# Nanobody edits at a helix and strand surface of PurS

A protein surface that mixes charged, amide and hydrocarbon side chains poses a problem of compensation: a binder must cover the nonpolar groups while replacing the water it strips from the polar ones. The site considered here was such a surface, formed by a helix, strands and nearby loops of the phosphoribosylformylglycinamidine synthase subunit PurS from the Parcubacteria group. The binder was a nanobody (VHH) of 121 residues. Nothing was tested at the bench, so every structure and every effect on binding is a computed prediction.

Target sequence: MRKFQVTVYVFRKVGCSNPEESTTLAALHRLDLQVISGIRMGRCFLLSVDAQDEIDAGQAAQTACKKLLANLVMEQFEIVGIRETK

Starting nanobody: EVQLVESGGGTVQPGGSLRLSCEVSGTNIRIDTMGWDRQAPGKQRELVATISSNGIIIYADSVKGRFAISRDKDKNTVYLEMNNLKPEDTAVYYCDVLWSRRGSVRWKYSWGQGTQVTVSS

Here is the predicted structure of the unmutated complex.
């Protein structure tokens, strides 16, 4: 088995409201950062995966997202990198 | 981007069989994992089966021994053979895919509009 780090981003789908984003943006504006006109917030997961290769690591990460890490009603995920670790 | 076209749903009696198919198309894409999820009314969407480009298959416990997933890499098509169907298998079945544009390191997850499977007594 080889070792991989799989980087996963999970964000709310476009059009799905996220009250934390609105609250955070308002707080930024109270700090005089009105030039920041928008914010998107999400979660990043750095998964340590034992697998035969990158394909198997990707399948494991997708399965984890579908079963637990993402709510696919409201969120979507993207695997933004798979790197073998030493 | 990608288009997913599911077919093969329908109504069958308990113990019957259906074969679902899904063709994935897009310009300049690579496909890693293809699969099927399902969602019954009032329930959460659940994984049914996945198959990677290496041929590694994952099944939900509830369908092991009754369902068989396969794929045709030349046509970017995934199949689900469903045997010994039960009323609890009634759901909308969604084809899904983990894909990337050639040359990209980013993998995206997409799914289709779904096909209805109804098992009625």
């Amino acid at each position: 088995m080889r070792k991989f780090q799989v980087t996963v981003y999970v964000f709310r789908k476009v059009g799905c409201s996220n009250p934390e984003e609105s609250t955070t943006l308002a707080a930024l504006h109270r700090l005089d950062l009105q030039v920041i006109s928008g914010i998107r917030m999400g979660r990043c997961f750095l998964l340590s995966v034992d697998a035969q290769d990158e394909i198997d690591a990707g399948q494991a990460a997708q399965t984890a997202c579908k079963k637990l890490l993402a709510n696919l009603v409201m969120e979507q995920f993207e695997i933004v990198g798979i790197r073998e670790t030493k | 981007e990608v288009q997913l076209v599911e077919s093969g749903g329908g109504t069958v009696q308990p113990g019957g069989s259906l074969r679902l198919s899904c063709e994935v198309s897009g310009t300049n894409i690579r496909i890693d994992t293809m699969g099927w999820d399902r969602q019954a009314p009032g329930k959460q969407r659940e994984l049914v089966a996945t198959i990677s480009s290496n041929g590694i298959i994952i099944y939900a416990d509830s369908v092991k021994g009754r369902f068989a997933i396969s794929r045709d890499k030349d046509k970017n098509t995934v199949y689900l053979e469903m045997n010994n169907l039960k009323p609890e298998d009634t759901a909308v079945y969604y084809c899904d895919v983990l894909w990337s544009r050639r040359g990209s390191v980013r993998w995206k997850y997409s799914w289709g509009q779904g096909t209805q499977v109804t098992v009625s007594s």

Residues are numbered sequentially along each chain, without an antibody numbering scheme. Each design was made from, and compared with, the best one so far, called the incumbent. The first incumbent was the starting nanobody, which could not be placed reliably on the target.

## CDR2 and the CDR3 tryptophan

Design 1 combined I51M, N54S and I58L in CDR2, and predicted affinity decreased relative to the incumbent. The edits exchanged hydrophobic side chains for similar ones and shortened a polar one. Neither sequence had a dependable binding geometry, so contacts could not explain the decline.

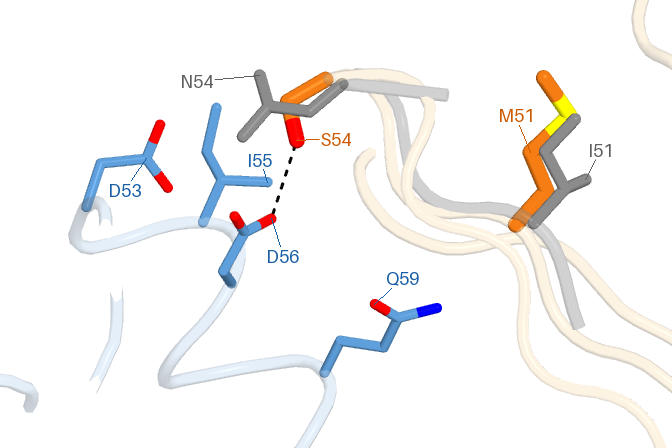
Binder edits N54S and I51M near target D53, I55, D56 and Q59, with old side chains in gray, new ones in orange and target residues in blue. Dashes in these pictures mark polar contacts in a single prediction; the description keeps to bonds found in a majority of the models.

In design 2, the CDR2 edit T50V was predicted to be detrimental to binding. Valine kept the branched shape of threonine but removed its hydroxyl. The nanobody's position remained uncertain, and no particular interaction could be blamed.

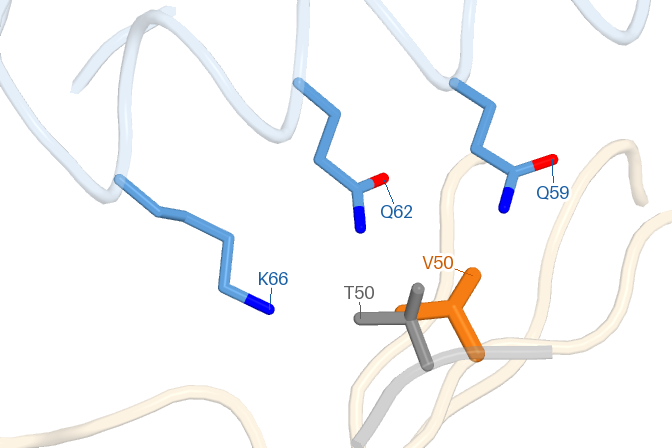
Binder edit T50V with target Q59, Q62 and K66.

Swapping in W107F in CDR3 left design 3 a weaker predicted binder. Phenylalanine offered a smaller ring without the indole hydrogen-bond donor, but with no settled complex it was unclear whether either difference mattered.

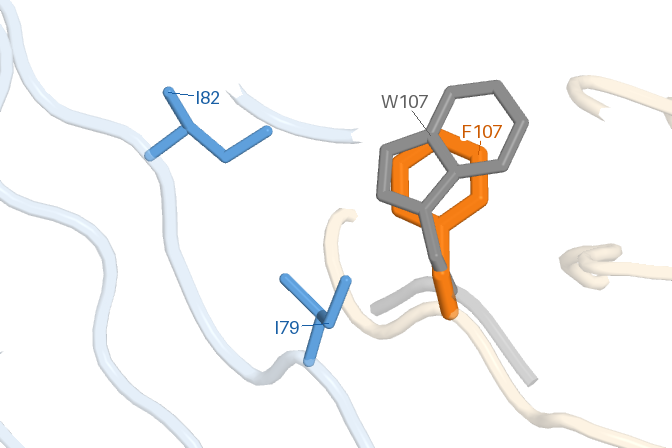
Binder edit W107F with target I79 and I82.

For I58N in CDR2, design 4, the computed verdict was unfavorable. A small amide in place of a hydrocarbon still gave no defined interface from which to read a cause. The starting sequence remained the incumbent.

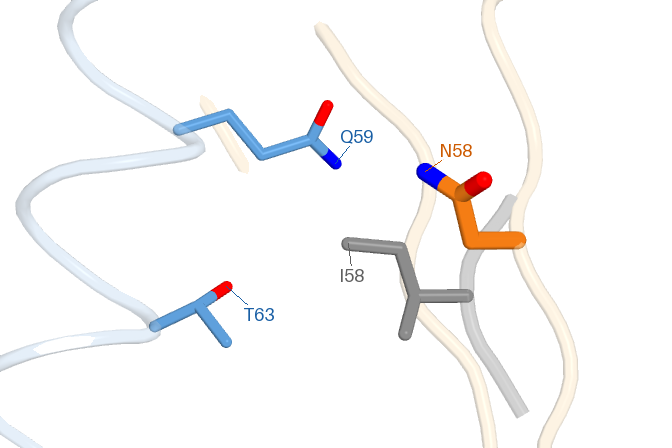
Binder edit I58N with target Q59 and T63.

Design 5 carried I56R in CDR2, and predicted affinity increased. A well-defined complex now appeared, in which the new arginine formed salt bridges with target D53 and D56, lay against D56 and hydrogen-bonded to target Q52. Isoleucine could have offered these acids neither a countercharge nor a donor, so the arginine probably anchored the loop at this end of the helix. I56R was carried forward.

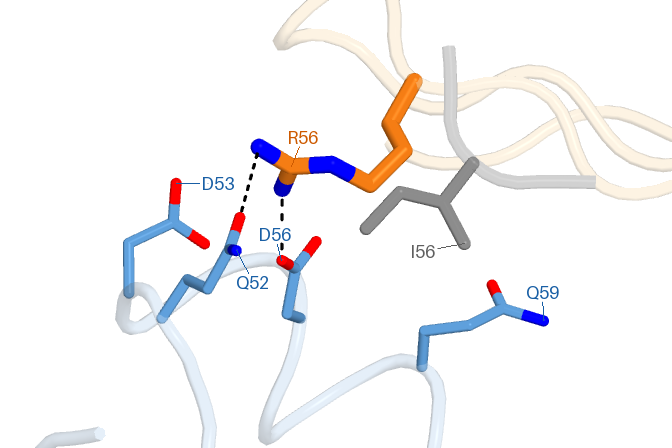
Binder edit I56R with target Q52, D53, D56 and Q59.

## CDR1 and the charged contacts

The CDR1 edit R30S, in design 6, was predicted to harm binding. Neither arginine nor serine made lasting contact with the target, so the interface did not account for the result. An effect on loop shape or overall charge was possible, and binder R30 was retained.

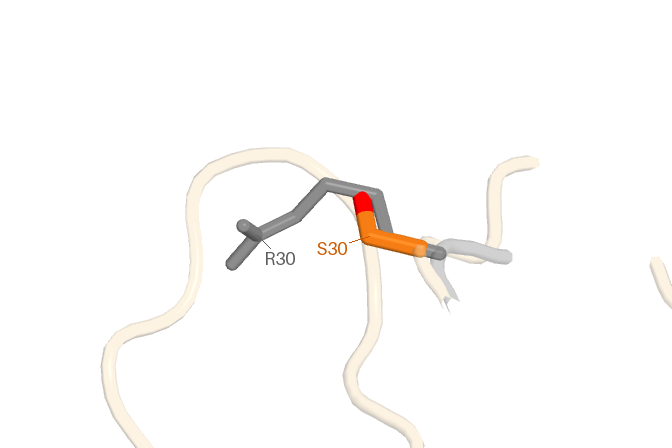
Binder edit R30S, with no target residue close enough to be drawn.

Introducing S52G and R56S in CDR2 with D96W in CDR3 made design 7 a much weaker predicted binder. In the incumbent, binder S52 only grazed target I55 and Q59, whereas R56 engaged the aspartates and D96 formed a salt bridge with target K66. With both charges removed, the complex was no longer well defined. Lost charge pairing was a plausible cause, although the edits could not be separated.

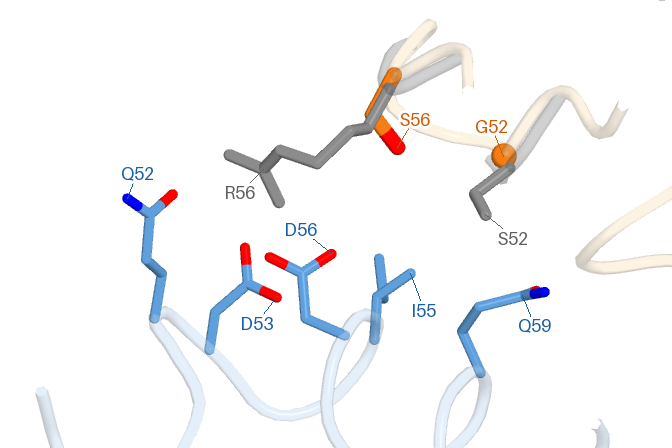
Binder edits R56S and S52G, laid onto the earlier design's pose, with target Q52, D53, I55, D56 and Q59.

## CDR3 at the target strand, and CDR2 position 56

For design 8, with L98M, W107H and Y109M in CDR3, the modelled verdict was unfavorable. Binder L98 had rested on target Q62 and I79, while methionine contacted G58 and Q62 instead. Binder Y109 had covered target Q62, K66, L72 and F77, of which methionine kept only Q62 and F77. Histidine at binder position 107 preserved a main-chain hydrogen bond to target I79 and added packing on I79 and I82.

Elsewhere, binder T33 moved its hydrogen bond from target Q59 to Q62 while packing on Q59, binder D37 came against target K66, and binder R56 lost its bond to target Q52. Reduced coverage at positions 98 and 109 may have outweighed the gains, but no edit was isolated.

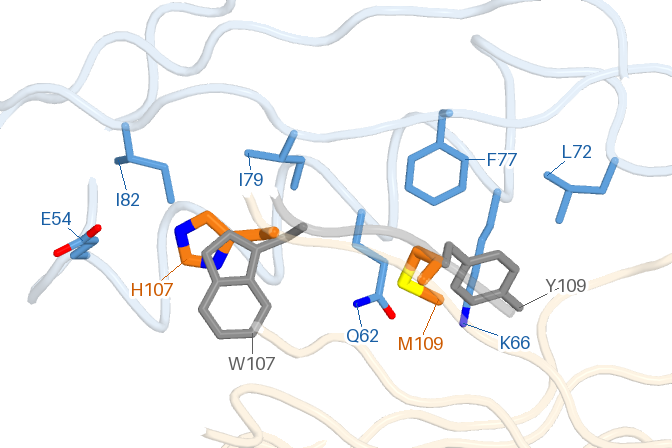
Binder edits Y109M and W107H with target E54, Q62, K66, L72, F77, I79 and I82.

With L98Y alone, in design 9, predicted affinity fell sharply. Leucine had fitted against Q62 of the target helix and I79 of the strand, whereas the tyrosine variant had no reliable placement. A rigid, hydroxyl-bearing ring was probably too large for a space that had admitted leucine or flexible methionine.

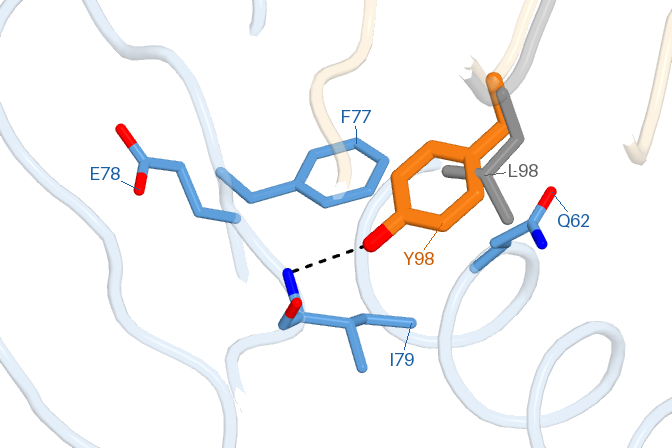
Binder edit L98Y with target Q62, F77, E78 and I79.

The CDR2 edit R56Y, in design 10, was predicted to be highly detrimental. Arginine's interactions with target Q52, D53 and D56 gave way to an uncertain complex. Tyrosine was large and could donate a hydrogen bond, so this single edit suggested that the acidic patch needed positive charge rather than bulk or polarity alone.

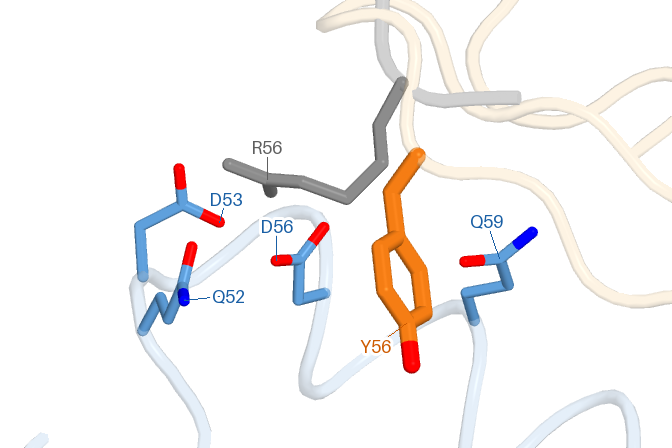
Binder edit R56Y with target Q52, D53, D56 and Q59.

Substituting R56N, D96E and Y109F left design 11 a far weaker predicted binder. Glutamate lengthened the acid that had paired with target K66, phenylalanine removed the hydroxyl from the ring covering K66, L72 and F77, and asparagine removed the charge facing the target aspartates. No dependable geometry survived. Given R56Y, losing arginine may have sufficed, which left the conservative CDR3 edits unresolved.

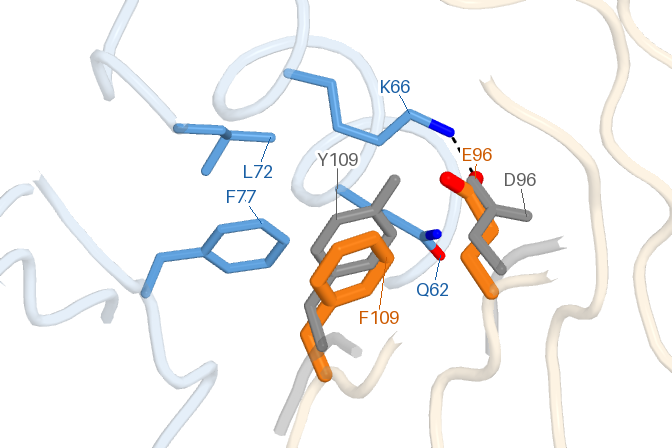
Binder edits Y109F and D96E with target Q62, K66, L72 and F77.

For W107S in CDR3, design 12, the computed verdict was about neutral. Serine kept the backbone-to-backbone hydrogen bond with target I79, although binder T33 lost its bond to target Q59. In this incumbent the indole had made no steady packing contact, which probably explained why it was dispensable. The earlier W107F result, obtained without a defined complex, remained unexplained. Design 5 stayed the incumbent.

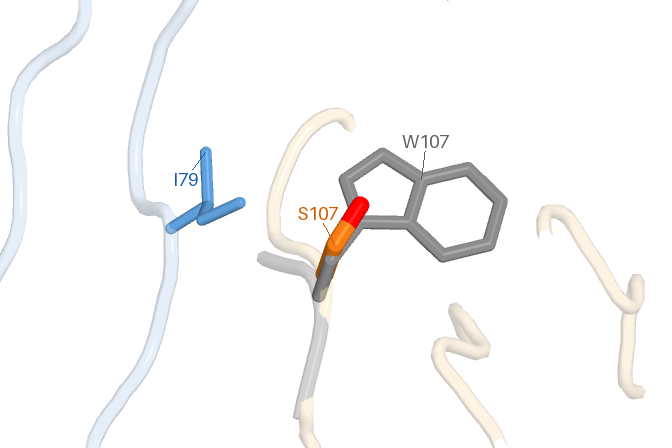
Binder edit W107S with target I79.

## The loops along the target helix

Design 13 introduced D32I in CDR1, and predicted affinity rose greatly. Aspartate had only brushed target I55, whereas isoleucine packed against it. Binder W107 also settled onto target E54, I55 and G58, while binder T33 lost its hydrogen bond to target Q59. Replacing a carboxylate, which is costly to shield from water, apparently allowed a nonpolar cluster to form around target I55. D32I joined I56R in the incumbent.

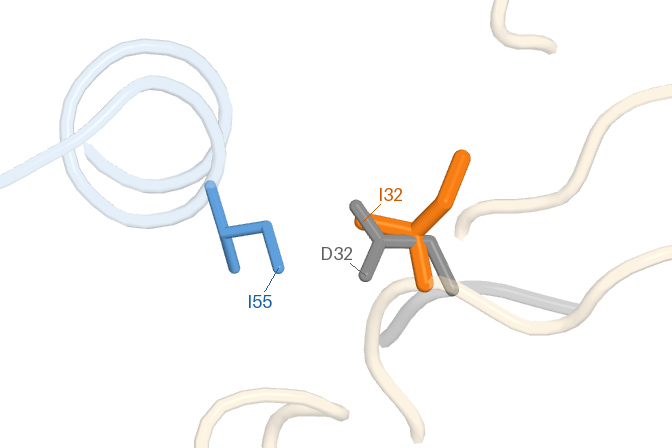
Binder edit D32I with target I55.

Applied together in design 14, N54E and R56N in CDR2 and L98I in CDR3 were predicted to be severely detrimental. Binder N54 had hydrogen-bonded to target D53 and D56 and lain against I55, with binder R56 paired to D56. The edits put a negative charge beside these acids and withdrew a positive one, while changing the branching of the residue that had contacted target Q62 and I79. The complex became ill-defined, plausibly through repulsion, though individual effects were unknown.

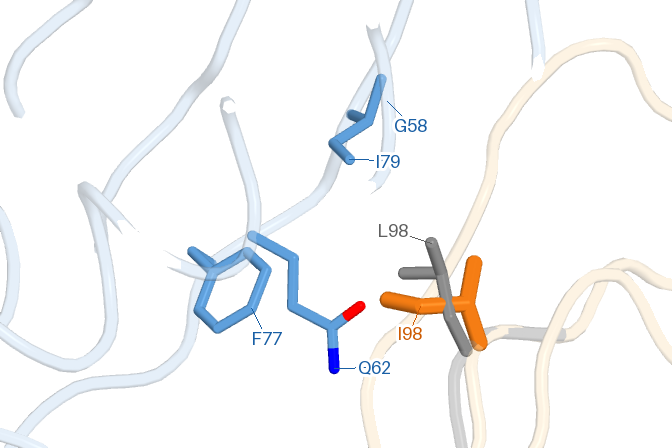
Binder edit L98I with target G58, Q62, F77 and I79.

Swapping in S53N in CDR2 with D96S and R106K in CDR3 made design 15 a much weaker predicted binder. Binder position 53 remained at the fringe of target I55. Serine at 96 lost the salt bridge to target K66, and lysine at 106 kept arginine's packing on target V80 but not its salt bridge to E78. Binder L98 also lost contact with target Q62, and binder Y109 with target L72. Although the edits were not separated, the pattern suggested that CDR3's ion pairs helped hold its packing residues in place.

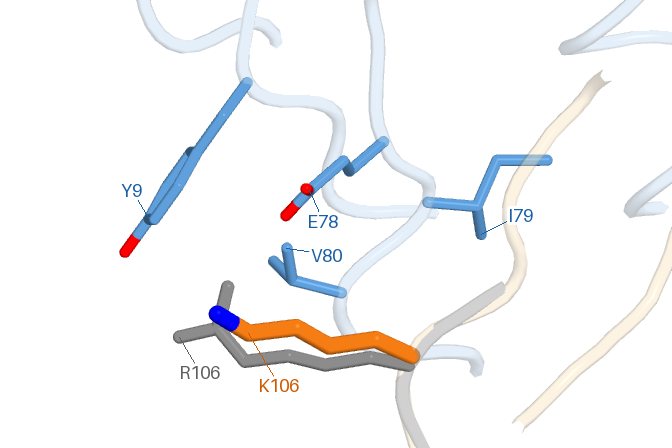
Binder edit R106K with target Y9, E78, I79 and V80.

For design 16, with T33V in CDR1 and T50N and I58R in CDR2, the predicted verdict was favorable. All three original residues had made only marginal contact with target Q59. Valine now packed on it, while asparagine stayed peripheral to Q59 and Q62. The new arginine formed a salt bridge with target D56 and both hydrogen-bonded to and packed on Q59. Its length and charge, which the earlier leucine and asparagine at this position lacked, seemed suited to these partners, but the gain belonged to the edits jointly. All were carried forward.

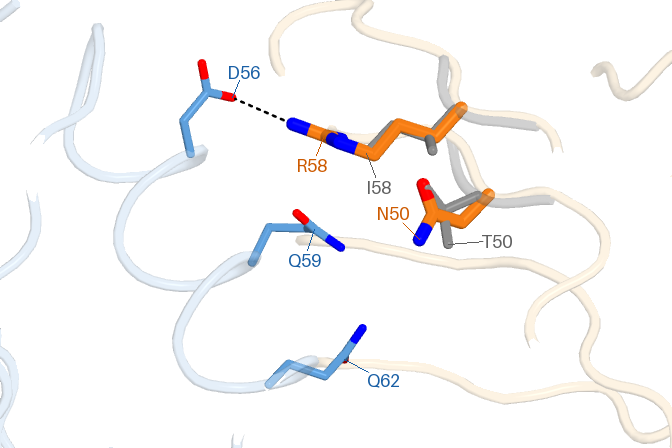
Binder edits I58R and T50N with target D56, Q59 and Q62.

## The assembled interface

Design 16 was the best overall, carrying D32I, T33V, T50N, I56R and I58R. It was predicted to bind far better than the starting nanobody, through a confidently modelled interface.

Final nanobody: EVQLVESGGGTVQPGGSLRLSCEVSGTNIRIIVMGWDRQAPGKQRELVANISSNGRIRYADSVKGRFAISRDKDKNTVYLEMNNLKPEDTAVYYCDVLWSRRGSVRWKYSWGQGTQVTVSS

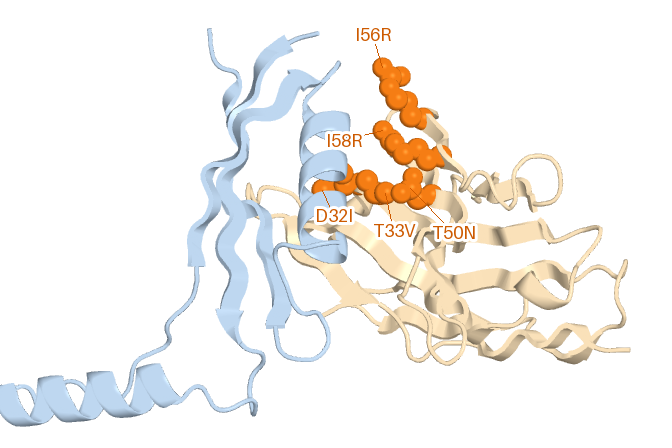
The whole final complex, with the target in pale blue, the binder in pale orange and side chains that differ from the start as orange spheres.

## What the target wants from a binder

The predictions favored positive charge and hydrogen-bond donors opposite target Q52, D53 and D56. Arginine at binder position 56 had the clearest support, accompanied by N54 and R58. Directly beside this patch, target I55 favored a hydrophobic partner at binder position 32, with W107 packing alongside and V33 resting on target Q59.

On the rest of the site, the favored design paired binder D96 and framework D37 with target K66, and binder R106 with target E78. Binder L98 supplied a compact aliphatic side chain against target Q62 and I79, and Y109 a broad ring over Q62, K66, L72 and F77. The main chain at binder position 107 bonded to target I79 with tryptophan, histidine or serine alike, although the indole's packing after D32I argued for keeping it.

Single edits argued against an uncharged residue at binder position 56, aspartate at 32, tyrosine at 98 and, for unclear reasons, serine at 30. Less directly, combined edits cautioned against placing an acid beside the target aspartates, giving up the CDR3 salt bridges or reducing the coverage provided by binder Y109.